Engineer: The target is a DUF4189 domain-containing protein from Bdellovibrio.

Target sequence: MKKWIASLAILFMSELAAAAWGAIAYDTTTGAWGLSWGWYNQQQAESTAISYCGQPNCRVYITGQNTYLSLATSNYDKSWAGFGRATVKYESMYWSMYYCNQGYYSCTLKASFPTNQ

Starting minibinder sequence: QVDAYFYDDEKGMSPKEALRKVMYGAISLSIFAASKGREMTKEEFKKKLEKALKDDEEKISEKEFDFLMQFAKAVLKELKQ

Computed backbone of the complex, before any changes:
């Protein structure tokens, strides 16, 4: 069993934890979205996500530092999305899908990523 | 209309309730991972999930079964990338 690999991954993630912000921007009129990660400063993470989202109505709906962020969007309605934030990737994905499904049963997970790499 | 939300302890869900929901998701993922891509009916999934949770007093609604199936499939797809 590879238990020492899990321990190394935890230690490695701890060493990379300093000041790593990310954000998700979304545009409820077009369904465009943008991601950012690895920023020392929250405002930079937000501005970057908005820039990648690339539409006039793009807004940041979630940010996080040294965590996982996830985005799920409705397959039926571009105005409906769910966002997740958690230190465990699986939990971040769960919450994005959970909140997206509050309006519709059919959602697609679009992204799930760590803000620190 | 974006009533998009993220998990937040101060938004009316207790940590215990949140942990239970995430645990149901994890067990559902395990059930679908064990099927190795075979199409699983809702009835088969429901039976397996209820068996795994037999000591849990909380009943699972049909809407929640539907969500857990969709979630487990989505997560498996993401993890295969």
């Amino acid at each position: 069993m590879k238990k020492w690999i899990a321990s190394l991954a935890i230690l490695f993630m701890s060493e990379l934890a300093a000041a790593a912000w990310g954000a998700i921007a979304y545009d409820t009129t077009t369904g465009a979205w943008g991601l950012s990660w690895g920023w020392y400063n929250q405002q930079q993470a937000e501005s970057t996500a908005i820039s990648y989202c690339g539409q006039p109505n793009c807004r940041v709906y979630i940010t996080g530092q040294n965590t996982y962020l996830s985005l799920a969007t409705s397959n039926y309605d571009k105005s409906w999305a769910g966002f997740g934030r958690a230190t465990v990737k699986y939990e971040s994905m769960y919450w994005s899908m959970y909140y997206c499904n509050q309006g519709y049963y059919s959602c697609t997970l679009k992204a799930s990523f760590p803000t620190n790499q | 209309q974006v009533d998009a939300y993220f998990y937040d302890d101060e938004k009316g869900m207790s940590p215990k309730e949140a942990l239970r929901k995430v645990m149901y998701g994890a067990i559902s993922l395990s059930i679908f991972a064990a099927s190795k891509g075979r199409e699983m009916t809702k009835e088969e999934f429901k039976k397996k999930l209820e068996k795994a949770l037999k000591d849990d007093e909380e009943k699972i609604s049909e809407k929640e079964f539907d969500f857990l199936m969709q979630f487990a499939k989505a997560v498996l797809k993401e993890l295969k990338q």

Analyst: All the structures and binding outcomes here are computed predictions, not measurements.

Engineer: Does the mutant with tyrosine in place of the binder's Lys63 bind more tightly than the starting design?

Analyst: No, predicted binding is far weaker. Lys63, in helix 3, rests against the target's Tyr105. The mutant cannot be placed reliably on the target, so there are no new contacts to explain why a ring serves worse than the flexible, charged lysine. The starting design remains the running best.

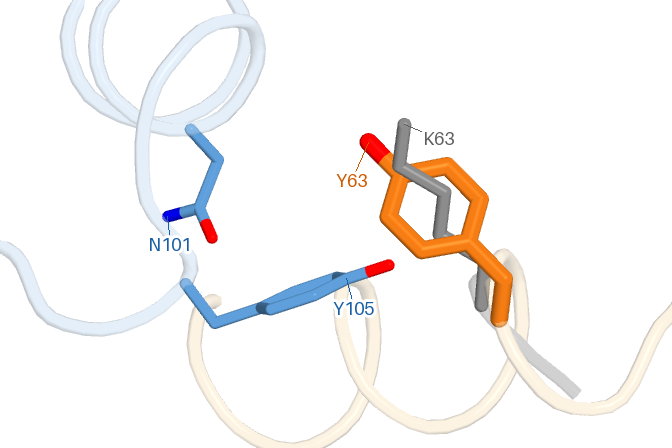
Tyrosine in place of Lys63, overlaid on the earlier pose near target Asn101 and Tyr105, with the old side chain gray, the new one orange and target residues blue. The close-ups each come from a single predicted structure, whose polar contacts are dashed; a bond that most other predictions lack is treated as absent in the text.

Engineer: Is the binder better with glycine in place of Val22 and glutamate in place of Gln70?

Analyst: No, it is predicted to be much poorer, with no dependable bound position. Val22, in helix 1, nestles among the target's Tyr90, Glu91, Tyr94 and Trp95. Gln70, in helix 3, hydrogen-bonds to the target's Asn101 and the backbone of Tyr105 and Cys107. Glycine removes a packing side chain, and glutamate cannot donate hydrogen bonds as glutamine does, so either could be responsible.

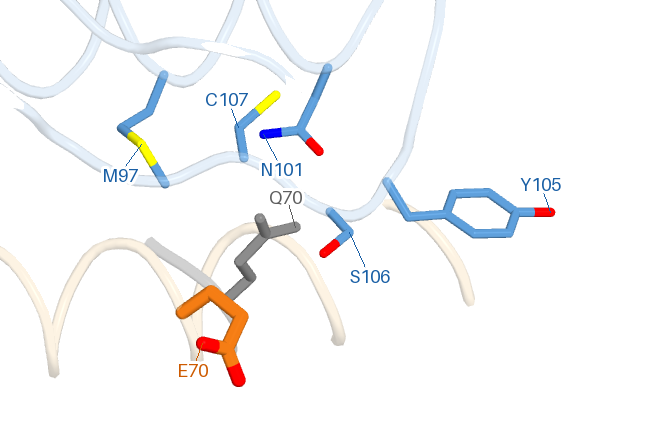
Glutamate in place of Gln70, with target Met97, Asn101, Tyr105, Ser106 and Cys107.

Engineer: Does valine in place of Ala26 make the binder less effective?

Analyst: Yes, less effective in the prediction. This helix 1 residue still touches the target's Tyr90, but its backbone hydrogen bond to that tyrosine disappears. Elsewhere, binder Glu78 gains contact with target Lys89, while binder Phe6 and Phe71 part from target Ile62 and Met97, respectively. Branched valine may be too bulky for a close approach to Tyr90.

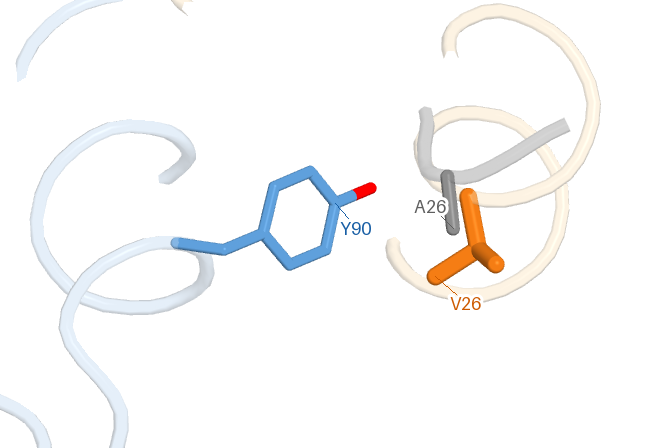
Valine in place of Ala26, beside target Tyr90.

Engineer: Characterise the outcome of valine in place of Ala26 together with aspartate in place of Gln70.

Analyst: Predicted binding is severely impaired, and no trustworthy complex emerges. Valine alone does less harm, which suggests that aspartate adds to the damage. Shorter than glutamine and negatively charged, it is unlikely to reproduce the hydrogen bonds to the target's Asn101 and nearby backbone.

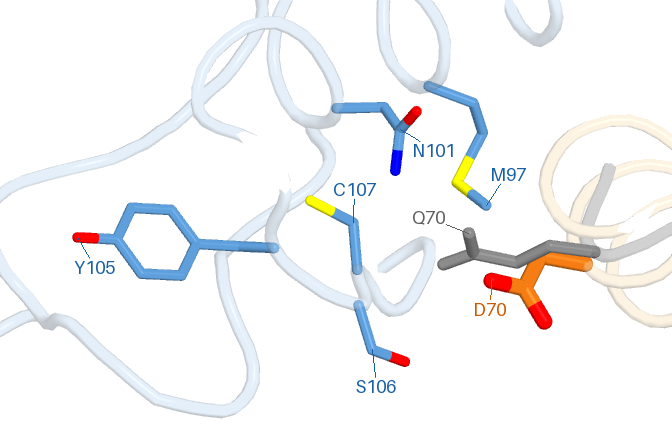
Aspartate in place of Gln70, with target Met97, Asn101, Tyr105, Ser106 and Cys107.

Engineer: Does the binder hold more tightly with methionine in place of Gln1 and isoleucine in place of Val22?

Analyst: No, computed binding is essentially unchanged. At the tip of the binder's opening loop, methionine trades contact with the target's Trp80 for a faint brush with Arg59. Ile22 keeps all of valine's partners, so that site appears to accept a slightly larger hydrophobic side chain. Neither substitution is kept.

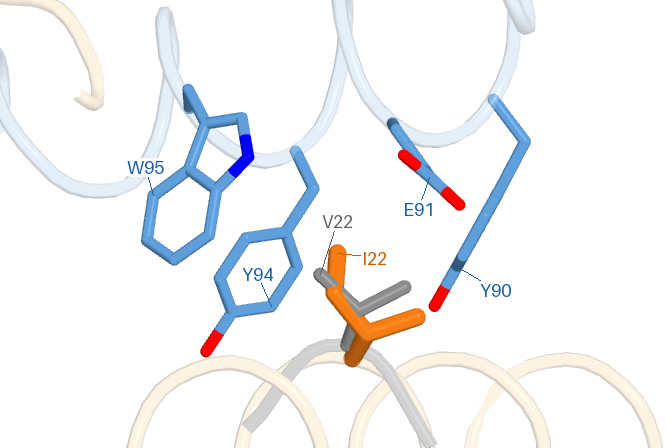
Isoleucine in place of Val22, among target Tyr90, Glu91, Tyr94 and Trp95.

Engineer: Do methionine in place of Val2 and tryptophan in place of Leu68 give a better binder?

Analyst: No, a far poorer one is expected, and its placement is uncertain. Val2, in the opening loop, lies against the target's Thr28 and Tyr61, whereas Leu68, in helix 3, has no consistent target partner. Bulky tryptophan might disturb the binder's own fold, but the two effects cannot be separated.

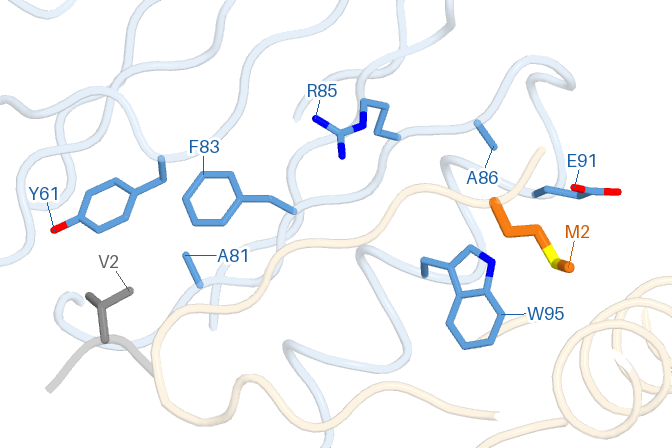
Methionine in place of Val2, overlaid on the earlier pose, with target residues including Tyr61, Phe83, Arg85 and Trp95.

Engineer: Is the binder less effective with isoleucine in place of Phe67 and tyrosine in place of Gln70?

Analyst: Yes, it is modelled as much less effective, with no reliable docking. Phe67, in helix 3, sits among the target's Tyr94, Met97, Tyr98 and Asn101. Isoleucine may fill that space poorly, and tyrosine may be too large for Gln70's hydrogen-bonding site.

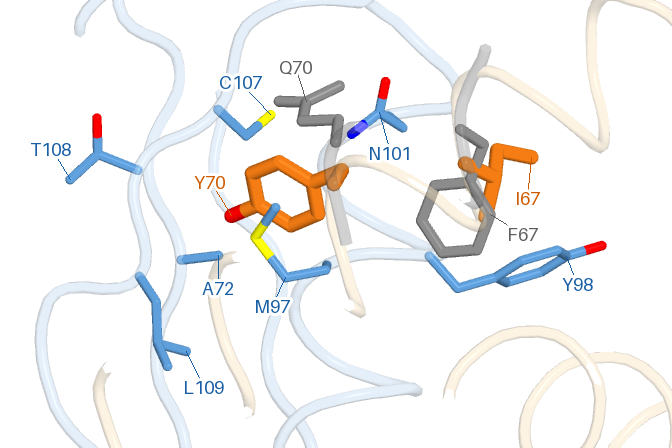
Tyrosine in place of Gln70 and isoleucine in place of Phe67, overlaid on the earlier pose near target Met97, Tyr98, Asn101 and Cys107.

Engineer: How would you characterise arginine in place of the binder's Ala74?

Analyst: It impairs predicted binding. Ala74, in helix 3, only grazes the target's Met97. Arginine makes fuller contact, but the binder shifts. Binder Asp3 gains a salt bridge to target Arg85, and binder Leu79 meets target Met93. Meanwhile, binder Tyr5 and Tyr7 leave target Tyr99 and Trp95, and binder Gln70 loses its hydrogen bond to the backbone of target Cys107. The losses apparently outweigh the gains.

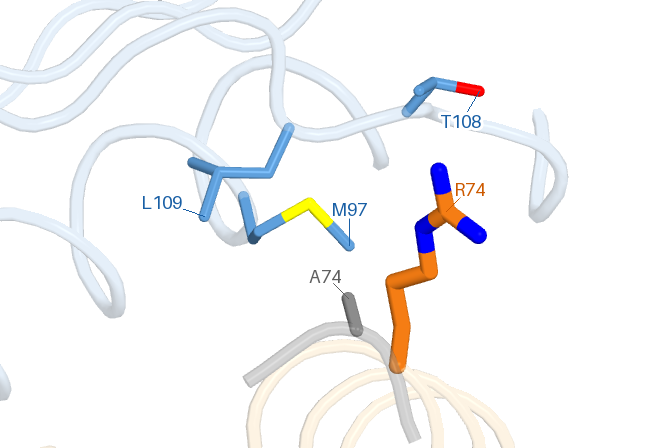
Arginine in place of Ala74, with target Met97, Thr108 and Leu109.

Engineer: Does the binder attach more tightly with aspartate in place of Lys11 and leucine in place of Gly25?

Analyst: No, computed binding is far weaker, with no convincing bound arrangement. Lys11 is a loop residue without lasting target contact, while Gly25, in helix 1, skims the target's Tyr90 and Tyr94. Leucine could crowd those rings, though the charge reversal may also matter.

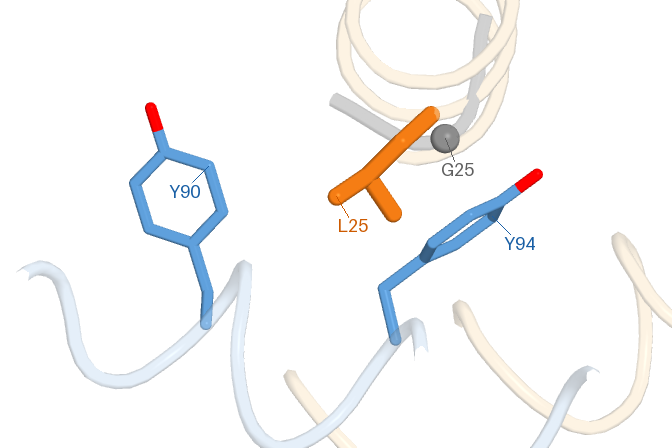
Leucine in place of Gly25, beside target Tyr90 and Tyr94.

Engineer: Is the mutant with only isoleucine in place of Gly25 a better binder than the running best?

Analyst: No, it is predicted to be far poorer, and its position is unresolved. Here the substitution at position 25 is enough to cause the loss. Glycine probably lets helix 1 approach the target's two tyrosines more closely than either leucine or isoleucine allows.

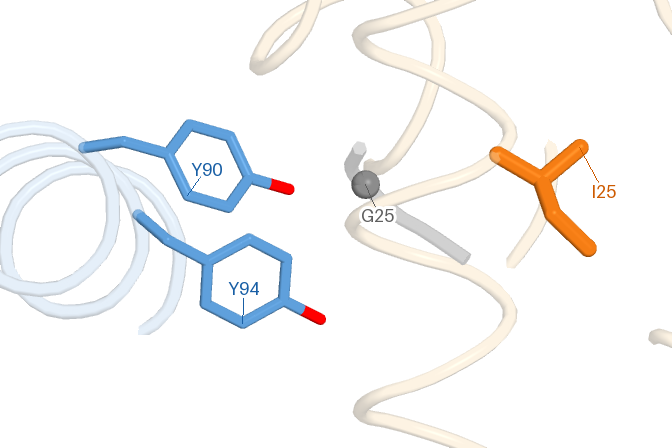
Isoleucine in place of Gly25, overlaid on the earlier pose beside target Tyr90 and Tyr94.

Engineer: Does glutamine in place of Ala74 render the binder less effective?

Analyst: No, it is predicted to be more effective, and this mutant becomes the running best. Where alanine merely brushes the target's Met97, glutamine hydrogen-bonds to the backbone of the target's strand residues Cys107 and Leu109. Its amide can both donate and accept hydrogen bonds, which may suit exposed backbone better than arginine's donor-only group. The binder shifts, its Tyr5 losing target Tyr99 and its Phe6 losing target Ile62 and Arg85, yet it still comes out ahead.

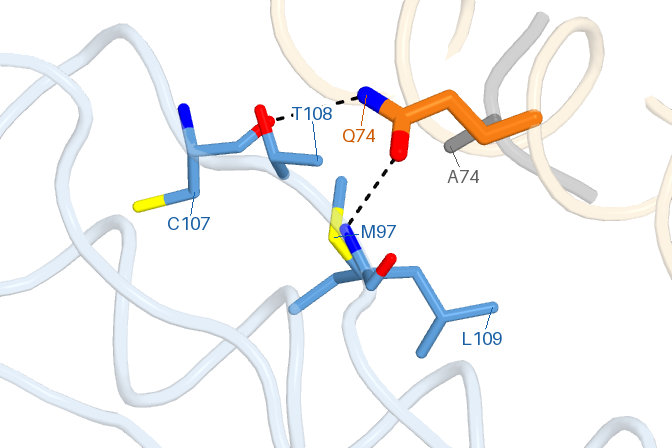
Glutamine in place of Ala74, with target Met97, Cys107, Thr108 and Leu109.

Engineer: With Gln74 carried forward, characterise phenylalanine in place of the binder's Tyr5.

Analyst: Modelled binding is about the same, so tyrosine stays. In the running best, this loop residue only just reaches the target's Arg85, while phenylalanine lies against the target's Tyr99. Neither the hydroxyl nor the new contact seems to count for much.

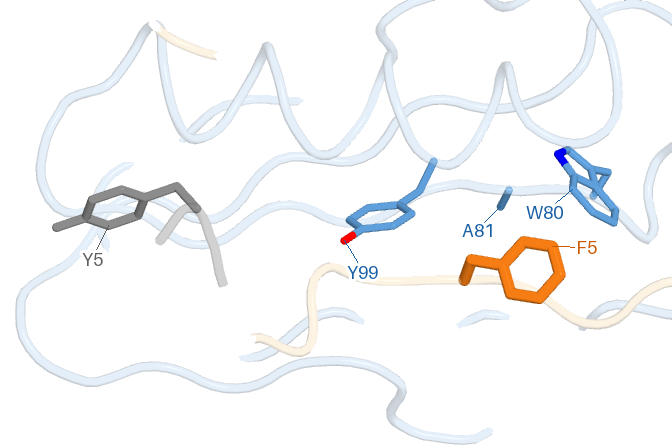
Phenylalanine in place of Tyr5, with the old binder overlaid on the new pose near target Trp80, Ala81 and Tyr99.

Engineer: Does proline in place of Ala4, combined with phenylalanine in place of Tyr5, tighten the binder's hold?

Analyst: No, predicted binding hardly changes, and the pair is not kept. Ala4 lightly touches the target's Arg85, Trp95 and Tyr99, whereas proline settles against its Trp80. Binder Phe5 now meets target Thr28, Tyr61, Ala81 and Phe83. The opening loop seems able to swap partners with little consequence.

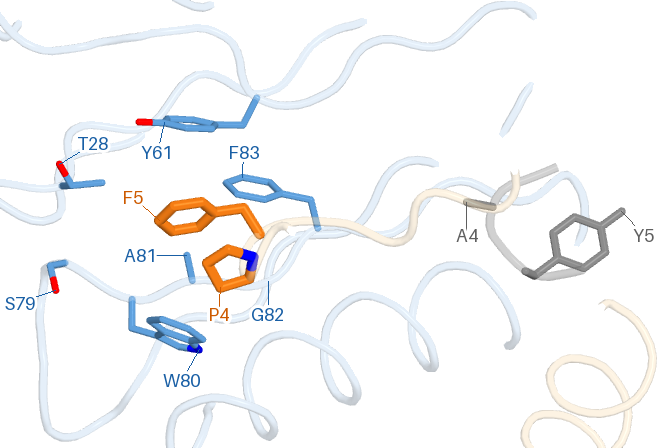
Phenylalanine in place of Tyr5 and proline in place of Ala4, with the old binder overlaid on the new pose near target Thr28, Tyr61, Trp80 and Phe83.

Engineer: Is the binder better with glutamine in place of Phe67?

Analyst: No, it is computed to be much poorer, without a credible bound position. This single substitution removes the ring lying among the target's Tyr94, Met97, Tyr98 and Asn101. That largely hydrophobic patch probably needs a broad aromatic surface, which the earlier isoleucine also lacks.

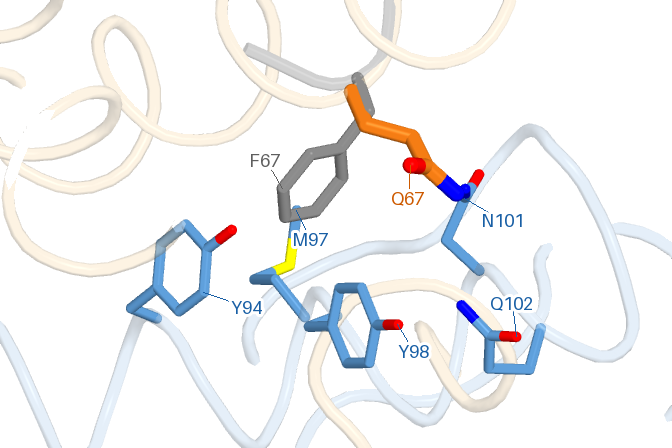
Glutamine in place of Phe67, overlaid on the earlier pose near target Tyr94, Met97, Tyr98 and Asn101.

Engineer: Do proline in place of Ala4 and alanine in place of Val75 make the binder less effective?

Analyst: No, it is predicted to be far more effective, and both join Gln74 in the running best. Pro4 gives up alanine's faint contacts and has no regular target partner. Ala75, in helix 3, touches the target's Met93 just as valine does. Nearby, binder Glu78 gains target Ser112, and binder Leu79 gains target Lys89. A smaller side chain may let the end of the helix settle closer, and proline may stiffen the loop, but neither substitution appears alone, so the credit belongs to the pair.

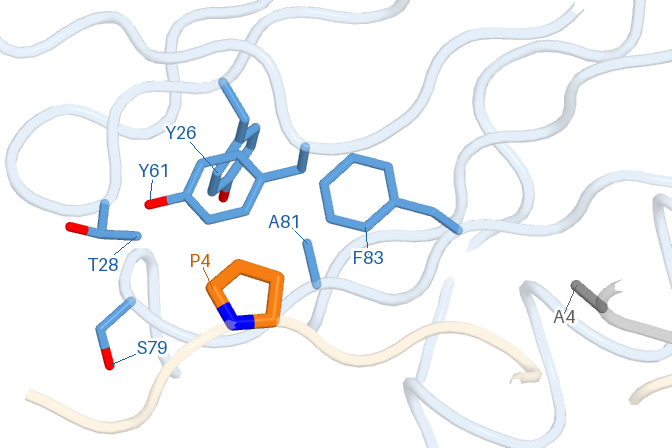
Proline in place of Ala4, with the old binder overlaid on the new pose near target Thr28, Tyr61, Ala81 and Phe83.

Engineer: What is the binding outcome of glycine in place of the binder's Tyr7 and phenylalanine in place of its Lys21?

Analyst: Predicted binding is greatly impaired. Lys21, in helix 1, lies along the target's Tyr94, Trp95 and Tyr98, and its backbone hydrogen-bonds to Tyr94. Phenylalanine retains only the packing against Tyr94. Position 7, in the loop, makes only glancing contacts before and after. The losses at position 21 are a plausible cause, though glycine could also loosen the loop.

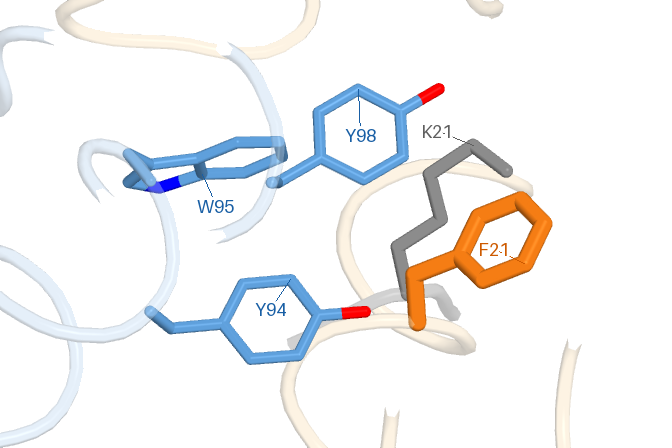
Phenylalanine in place of Lys21, with target Tyr94, Trp95 and Tyr98.

Engineer: Does the mutant with glutamate in place of the binder's Phe6 bind more tightly than the running best?

Analyst: No, expected binding is essentially unchanged, and Phe6 stays. Its ring rests on the target's Ile62 and Phe83, while glutamate only skims the target's Tyr99. That loop packing appears dispensable.

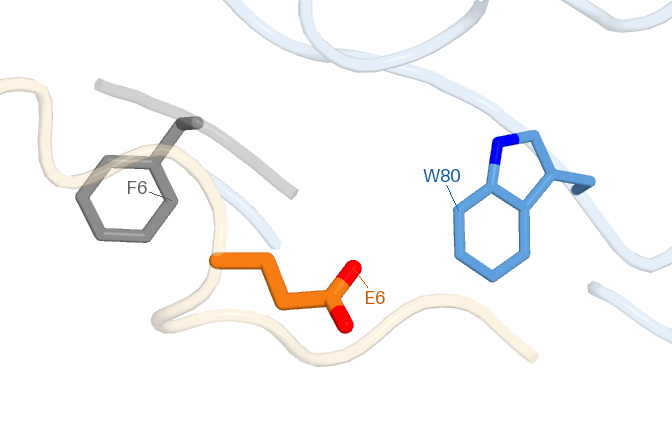
Glutamate in place of Phe6, with the old binder overlaid on the new pose and target Trp80 drawn.

Engineer: Which design is best overall?

Analyst: The one with proline in place of Ala4, glutamine in place of Ala74 and alanine in place of Val75. It is predicted to bind far better than the starting design, and its interface is modelled with confidence.

Final sequence: QVDPYFYDDEKGMSPKEALRKVMYGAISLSIFAASKGREMTKEEFKKKLEKALKDDEEKISEKEFDFLMQFAKQALKELKQ

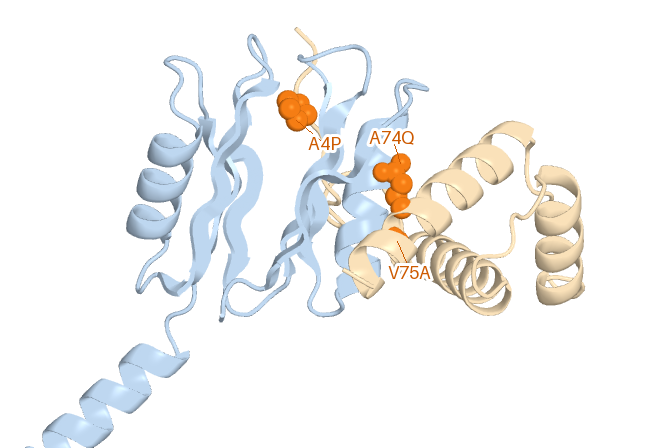
The whole final complex, with the target pale blue, the binder pale orange and the side chains that differ from the start as orange spheres.

Engineer: What does this target want from a binder?

Analyst: The predictions favor two binder helices fitted closely against the target helix that carries Tyr90, Met93, Tyr94, Trp95, Met97 and Tyr98. In binder helix 1, that means the long side chain of Lys21, a branched hydrophobic residue at 22, and very small residues at 25 and 26. In helix 3, it means an aromatic ring at 67, lysine over tyrosine at 63, and glutamine at 74 to hydrogen-bond with the target's strand. Binder Phe71 adds packing and Glu78 forms a salt bridge with target Lys89, though neither is varied. Binder Ala75 and Pro4 are favored as a pair, while positions 5 and 6 tolerate the substitutions tried.

The predictions disfavor bulk at binder positions 25 and 26, loss of the ring at 67, and arginine at 74. They also favor keeping Gln70, since every mutant replacing it fares far worse, although each carries a second substitution.